# Side-chain replacements in a minibinder for SecB

The target is the protein-export chaperone SecB from Enterobacterales.

Target sequence: MKLRLRDNTVTRLLFVDAEGRKIESGFALRFKPIFDENPREFSVLFDFYYITENDRALRVEFQSVFETDKDIDDSFKESKFPVVNAPAISFPFLRSFVANFLMTSGYTPILLPSFNFTTFEQDIGEFPN

Starting binder sequence: SIEDEIKEIQPDFLEEDDEIEFELRFRGNLYRVRIRLEGNIYKFYYRNLDEDGEEKVLEVPKQ

Structure prediction before any mutation:
Amino acid sequence: MKLRLRDNTVTRLLFVDAEGRKIESGFALRFKPIFDENPREFSVLFDFYYITENDRALRVEFQSVFETDKDIDDSFKESKFPVVNAPAISFPFLRSFVANFLMTSGYTPILLPSFNFTTFEQDIGEFPN
Amino acid sequence: SIEDEIKEIQPDFLEEDDEIEFELRFRGNLYRVRIRLEGNIYKFYYRNLDEDGEEKVLEVPKQ
């Protein structure tokens, strides 16, 4: 199987007053694959939430679009490709965006840790309602 | 360096015969990167597309 990362897009960006909200884990992170009508394409959507030292809340939705060299069937959807391979490729781009956004906006950047997506089974942290 | 940049992608999820390809902009140049597991060595093939350069390889032993 061959995956090509075609596009990375920030689909939602909010940077507002946190109004005293806290995240015990330091940040929240989750992702999901999205399959549409194109049989050679799927996406990974990351959702990221972070509260700065200055009580600012950052929410980022980050979408990566992948192309495959074979049609996506049910076997592919149940495989490791959409939940391990794809997010492992996408995540460094999200990490870079978050660090650069904070730094260039005048805030202390965070360096998100590396994740092993072969063992990533649950969301990290809690998102606001 | 470009090699330091592409190594941030941790390839330990790759199995033999799988290939990952992406483009990365580094210091104003667009690079094409392909990652494969060949034997016990992860191969990061990369090429500077703006300078029409040769494809180079960074080899990282598995583990």

All structures and binding outcomes here are predicted by computation, and none is measured.

## Step 1: D18V

D18V is compared with the starting design, the initial reference, and the predicted advantage goes to the reference. D18, in the binder's first strand, rests against target F81. With valine, the binder cannot be placed reliably, so a nonpolar side chain seems a poor substitute even beside an aromatic ring. D18 stays.

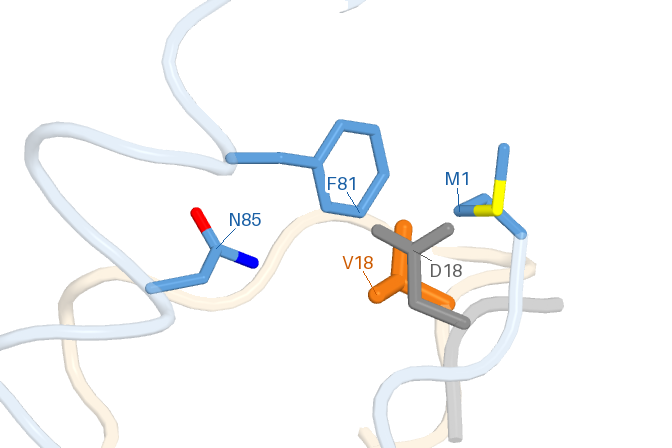
D18V with target M1, F81 and N85, showing the old side chain in gray, the new one in orange and target residues in blue. The close-ups each come from a single predicted structure, whose polar contacts are dashed; the text goes by what most predictions agree on, which may be fewer bonds.

## Step 2: F22W

Taken on its own, F22W appears neutral for predicted binding. Binder F22, on the same strand, contacts target L5 and F93; tryptophan keeps both and reaches target I89. Meanwhile, binder I20 gains target N85 and binder F13 loses I89. This hydrophobic surface seems to accept the larger ring without rewarding it, and the reference keeps F22.

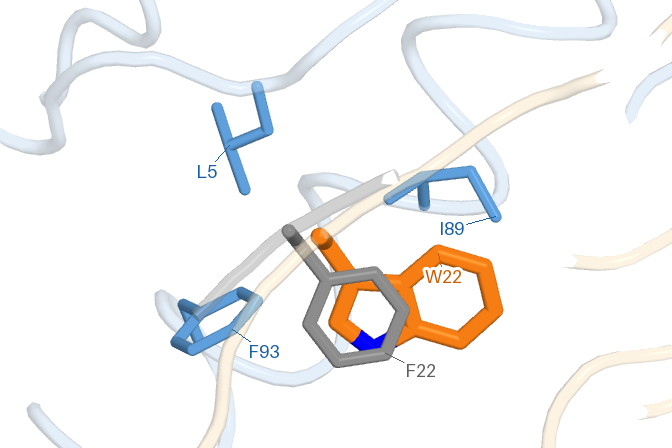
F22W with target L5, I89 and F93.

## Step 3: E21R

E21R leaves the design a weaker binder in the prediction. Binder E21 pairs with the target strand through backbone hydrogen bonds to L3 and L5, and lies against target R4. The arginine variant has no dependable placement, possibly because it brings a second positive charge next to R4. The replacement is dropped.

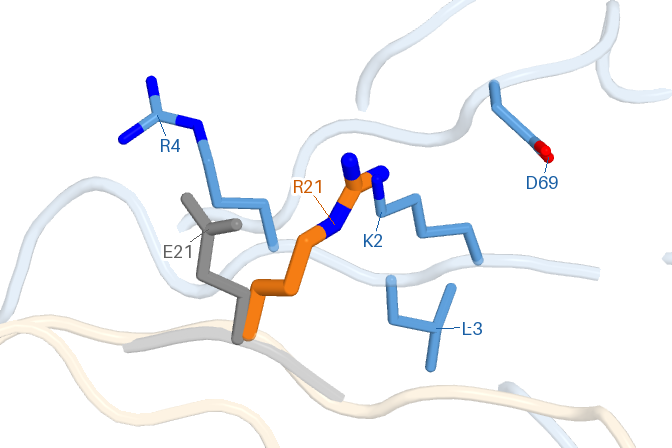
E21R laid onto the reference pose, with target K2, L3, R4 and D69.

## Step 4: E21W

Against the reference, E21W is predicted to bind more weakly. The strand pairing and target R4 contact seen with glutamate give way to an uncertain arrangement. Tryptophan is uncharged, so repulsion cannot explain both replacements at this position; loss of the acidic group is a plausible shared cause. E21 remains.

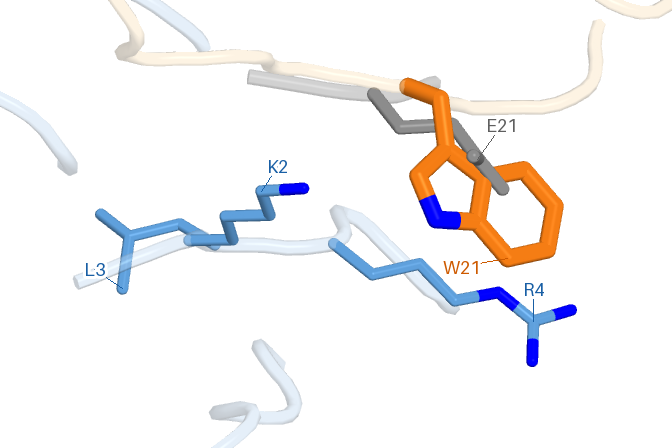
E21W with target K2, L3 and R4.

## Step 5: E19H

When binding is modelled for E19H, the replacement hurts it. Binder strand residue E19 forms backbone hydrogen bonds with target M1 and L3, and lies along target K2 in a salt bridge. Histidine lacks the negative charge for that bridge, which may be why no clear binding mode emerges. E19 is retained.

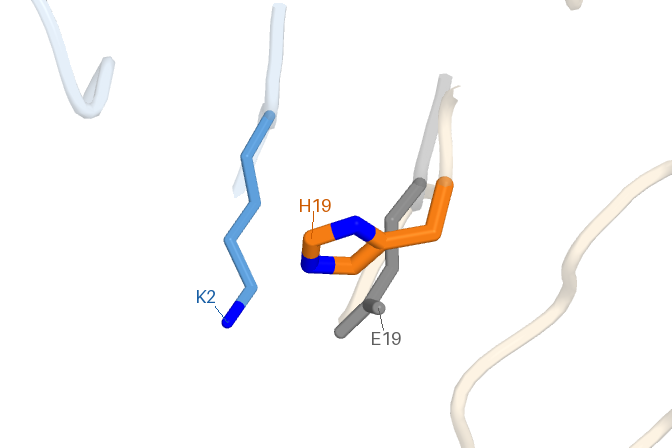
E19H laid onto the reference pose, with target K2.

## Step 6: F13D

Between F13D and the reference, the predicted advantage goes to the variant. Binder loop residue F13 lies against target helix residues V84, N85, A88 and I89, whereas aspartate contacts K80 in a target loop. Binder D12 gains a salt bridge to K80, binder Q10 a hydrogen bond to target N116, and binder I9 a contact with target A88.

The salt bridge between binder E19 and target K2 is lost, so it is apparently dispensable here. The benefit may come from the loop settling differently without the bulky ring. The F13D variant becomes the reference.

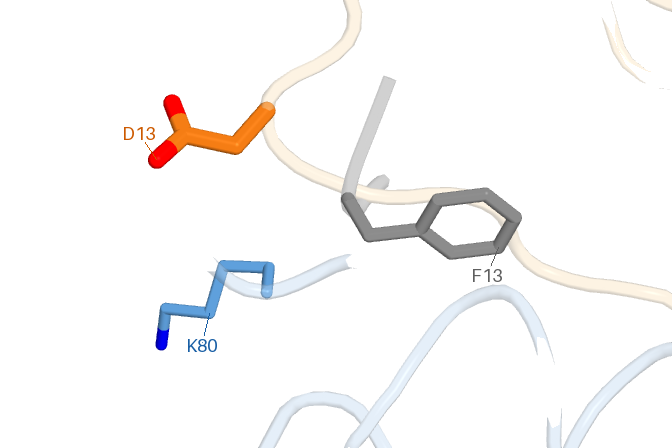
F13D with target K80, the previous binder laid onto the new pose.

## Step 7: E21D

By itself, E21D appears to disfavor binding in the model. Aspartate keeps the charge, the backbone bonds to target L3 and L5, and the contact with target R4, so the contacts do not explain the decline. Glutamate's extra length may matter, and E21 stays.

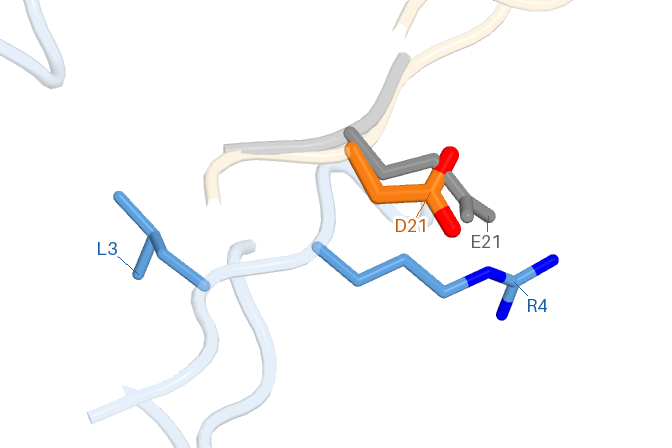
E21D with target L3 and R4.

## Step 8: D17I

D17I leaves the design a far weaker predicted binder. D17, in the binder loop just before the strand, only grazes target M1 and K2, yet the isoleucine variant cannot be positioned with confidence. Such light contacts hardly explain the loss, although aspartate might support the loop's shape or complement K2's charge. D17 is kept.

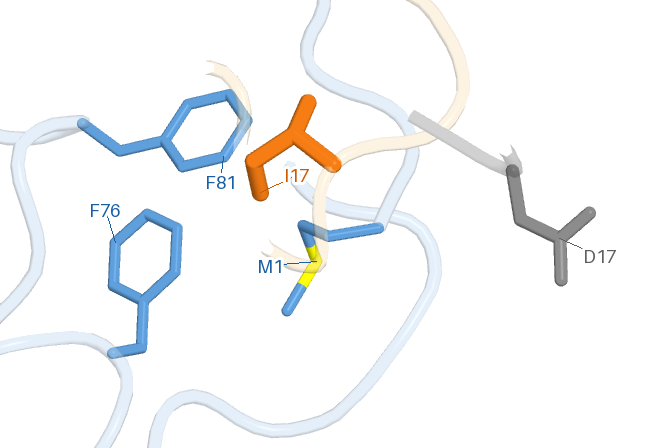
D17I laid onto the reference pose, with target M1, F76 and F81.

## Step 9: D18N

Relative to the reference, D18N is computed to bind far more weakly. In this reference, binder D18 hydrogen-bonds to the backbone of target M1 as well as contacting target F81. Asparagine has nearly the same shape but yields no reliable complex, suggesting that the charged carboxylate matters. The replacement is discarded.

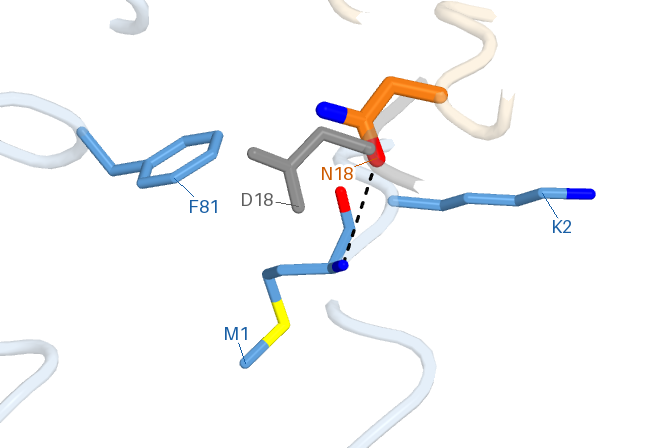
D18N with target M1, K2 and F81.

## Step 10: I20Y

Evaluation of I20Y shows that it hurts predicted binding. Binder strand residue I20 sits among target L3, F81, N85 and I89. Tyrosine keeps N85 and I89 and adds target A88, but loses L3 and F81 as the binder adopts a different pose. The large, polar-tipped ring probably fits this space poorly, and I20 remains.

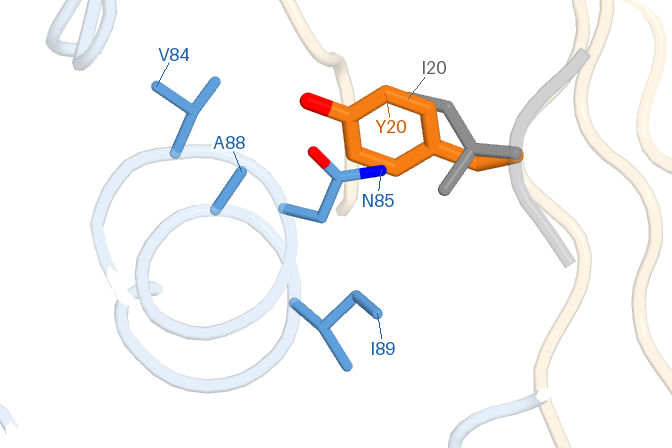
I20Y with target V84, N85, A88 and I89, the reference binder laid onto the new pose.

## Step 11: D18E

For D18E versus the reference, a large predicted advantage lies with the reference. Glutamate preserves the charge, but the arrangement against target M1 and F81 is no longer reliably recovered. Charge alone thus seems insufficient, perhaps because the longer side chain misplaces the carboxylate. D18 is retained.

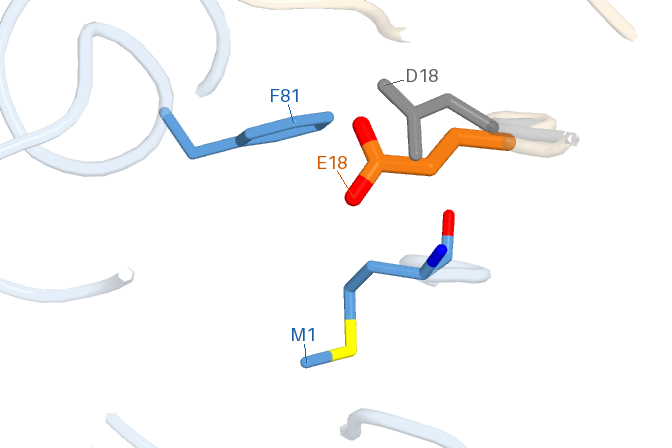
D18E laid onto the reference pose, with target M1 and F81.

## Step 12: D18S

Taken alone, D18S appears to strongly disfavor modelled binding. Serine can form hydrogen bonds, but it is uncharged and shorter than aspartate, and may be unable to engage both the target M1 backbone and F81. The binder's position becomes uncertain, and the reference stands.

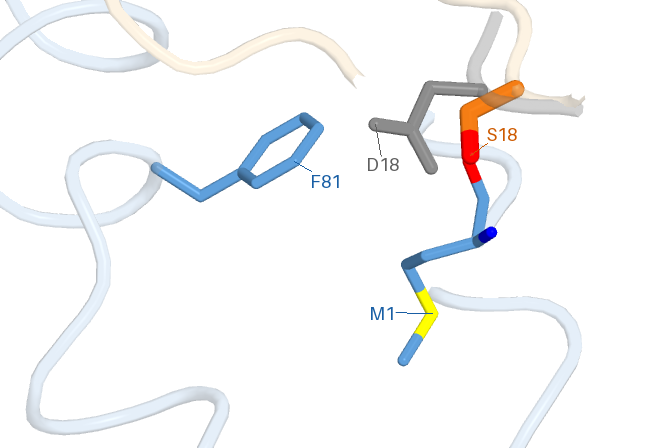
D18S laid onto the reference pose, with target M1 and F81.

## Step 13: D18P

D18P is expected to leave the design a much weaker binder. No trustworthy interface replaces the one in which aspartate meets target M1 and F81. Proline may distort the strand, though all the replacements tried here share a simpler feature: none offers a carboxylate on a short side chain. D18 stays.

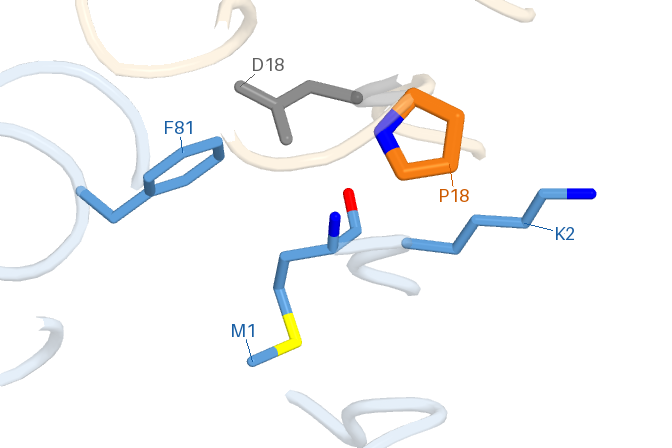
D18P laid onto the reference pose, with target M1, K2 and F81.

## Step 14: D12L

Compared with the reference, D12L is predicted to bind more strongly. Binder loop residue D12 has a salt bridge to target K80, a backbone hydrogen bond to target N85 and a contact with target T118. Leucine only brushes N85, A88 and T118 on the target.

Its binder neighbors shift: P11 gains target N116 and T118, and D13 takes up a backbone hydrogen bond to N85, while I9 loses A88 and Q10 loses its bond to N116. The gain plausibly reflects this rearrangement more than burial of the leucine. D12L joins F13D in the reference.

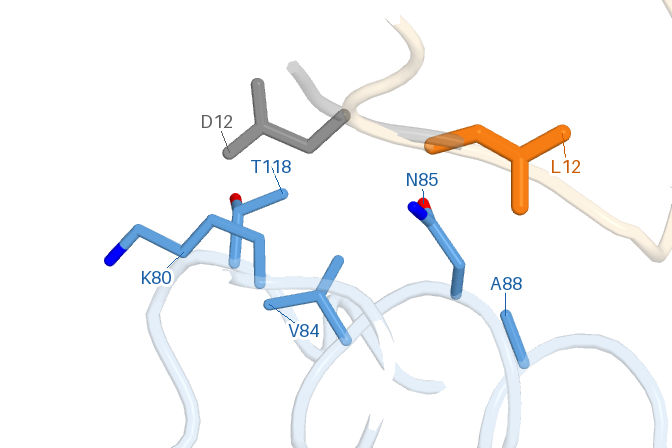
D12L with target K80, V84, N85, A88 and T118.

## Step 15: E8D

In the computed evaluation, E8D neither helps nor hurts binding. E8, in the binder's first helix, forms a salt bridge with target R95 and a hydrogen bond with target S114. Aspartate makes both, suggesting that either acid can reach. The reference keeps E8.

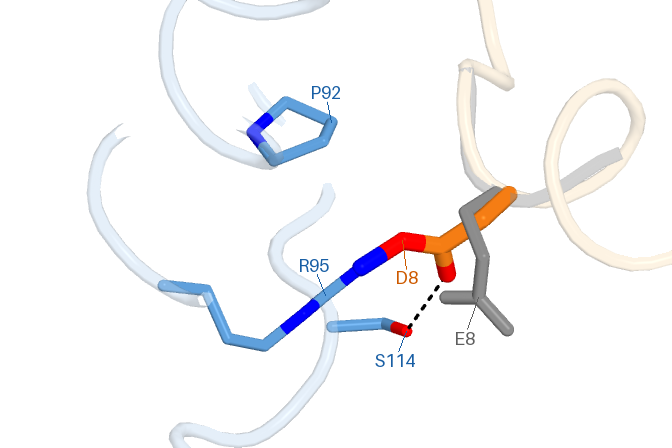
E8D with target P92, R95 and S114.

## Step 16: P11H

With P11H set against the reference, the predicted advantage falls to the variant. Binder loop residue P11 contacts target N116 and T118, and histidine keeps only N116. Binder E8 also loses its hydrogen bond to target S114, and binder I20 its contact with target N85. These losses do not explain the improvement, though removing proline's backbone restriction might relax the loop. P11H is carried forward.

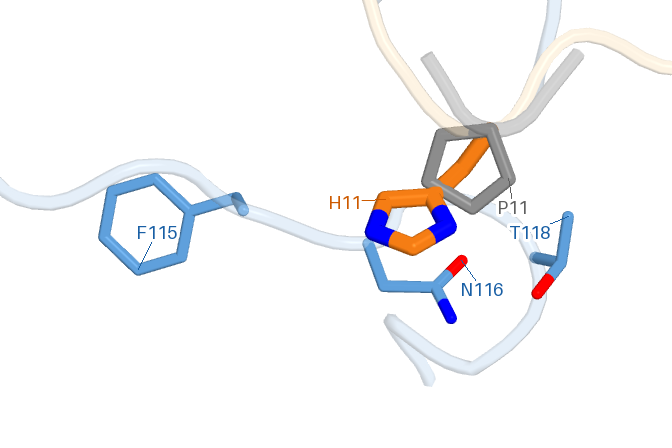
P11H with target F115, N116 and T118.

## The design with P11H, D12L and F13D

The best design overall combines P11H, D12L and F13D. Its predicted binding is far better than that of the start, and its interface is modelled with confidence.

Final binder sequence: SIEDEIKEIQHLDLEEDDEIEFELRFRGNLYRVRIRLEGNIYKFYYRNLDEDGEEKVLEVPKQ

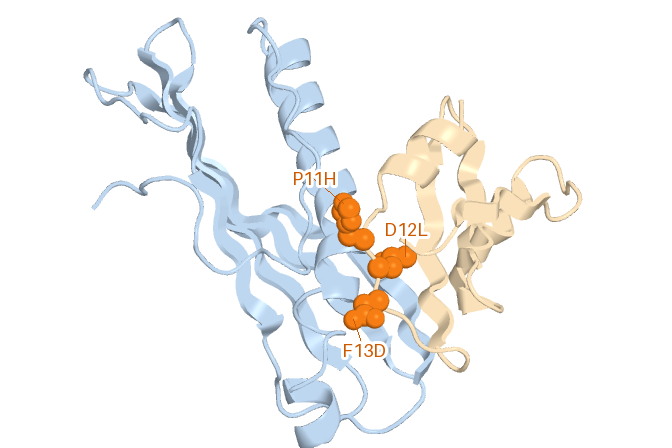
The whole final complex, with the target in pale blue, the binder in pale orange and the side chains changed by P11H, D12L and F13D as orange spheres.

## What the predictions favor against SecB

The predictions favor a binder strand that pairs with target M1, L3 and L5 through the backbone of binder E19 and E21. Glutamate is preferred over the alternatives tried at both positions, which lie beside the positively charged target K2 and R4. Binder position 18 calls for aspartate against target M1 and F81, and the adjacent D17 is worth keeping despite its light contacts.

Binder I20, F22 and L24 supply a hydrophobic face for target L3, L5, F81, I89 and F93. Position 20 favors isoleucine over tyrosine, while position 22 accepts phenylalanine or tryptophan. In the binder helix, either acid at position 8 pairs with target R95.

The predicted gains all arise in the binder loop, with H11 against target N116, leucine at position 12 and D13 making a backbone hydrogen bond to target N85. On either side, binder I9 contacts target I89 and binder L14 contacts target F81 and N85. Each loop replacement builds on the preceding ones, so the three are best kept together. The predictions argue against replacing the acidic residues at binder positions 17, 18, 19 and 21, even with close relatives at 18 and 21, and against placing a bulky polar ring at position 20.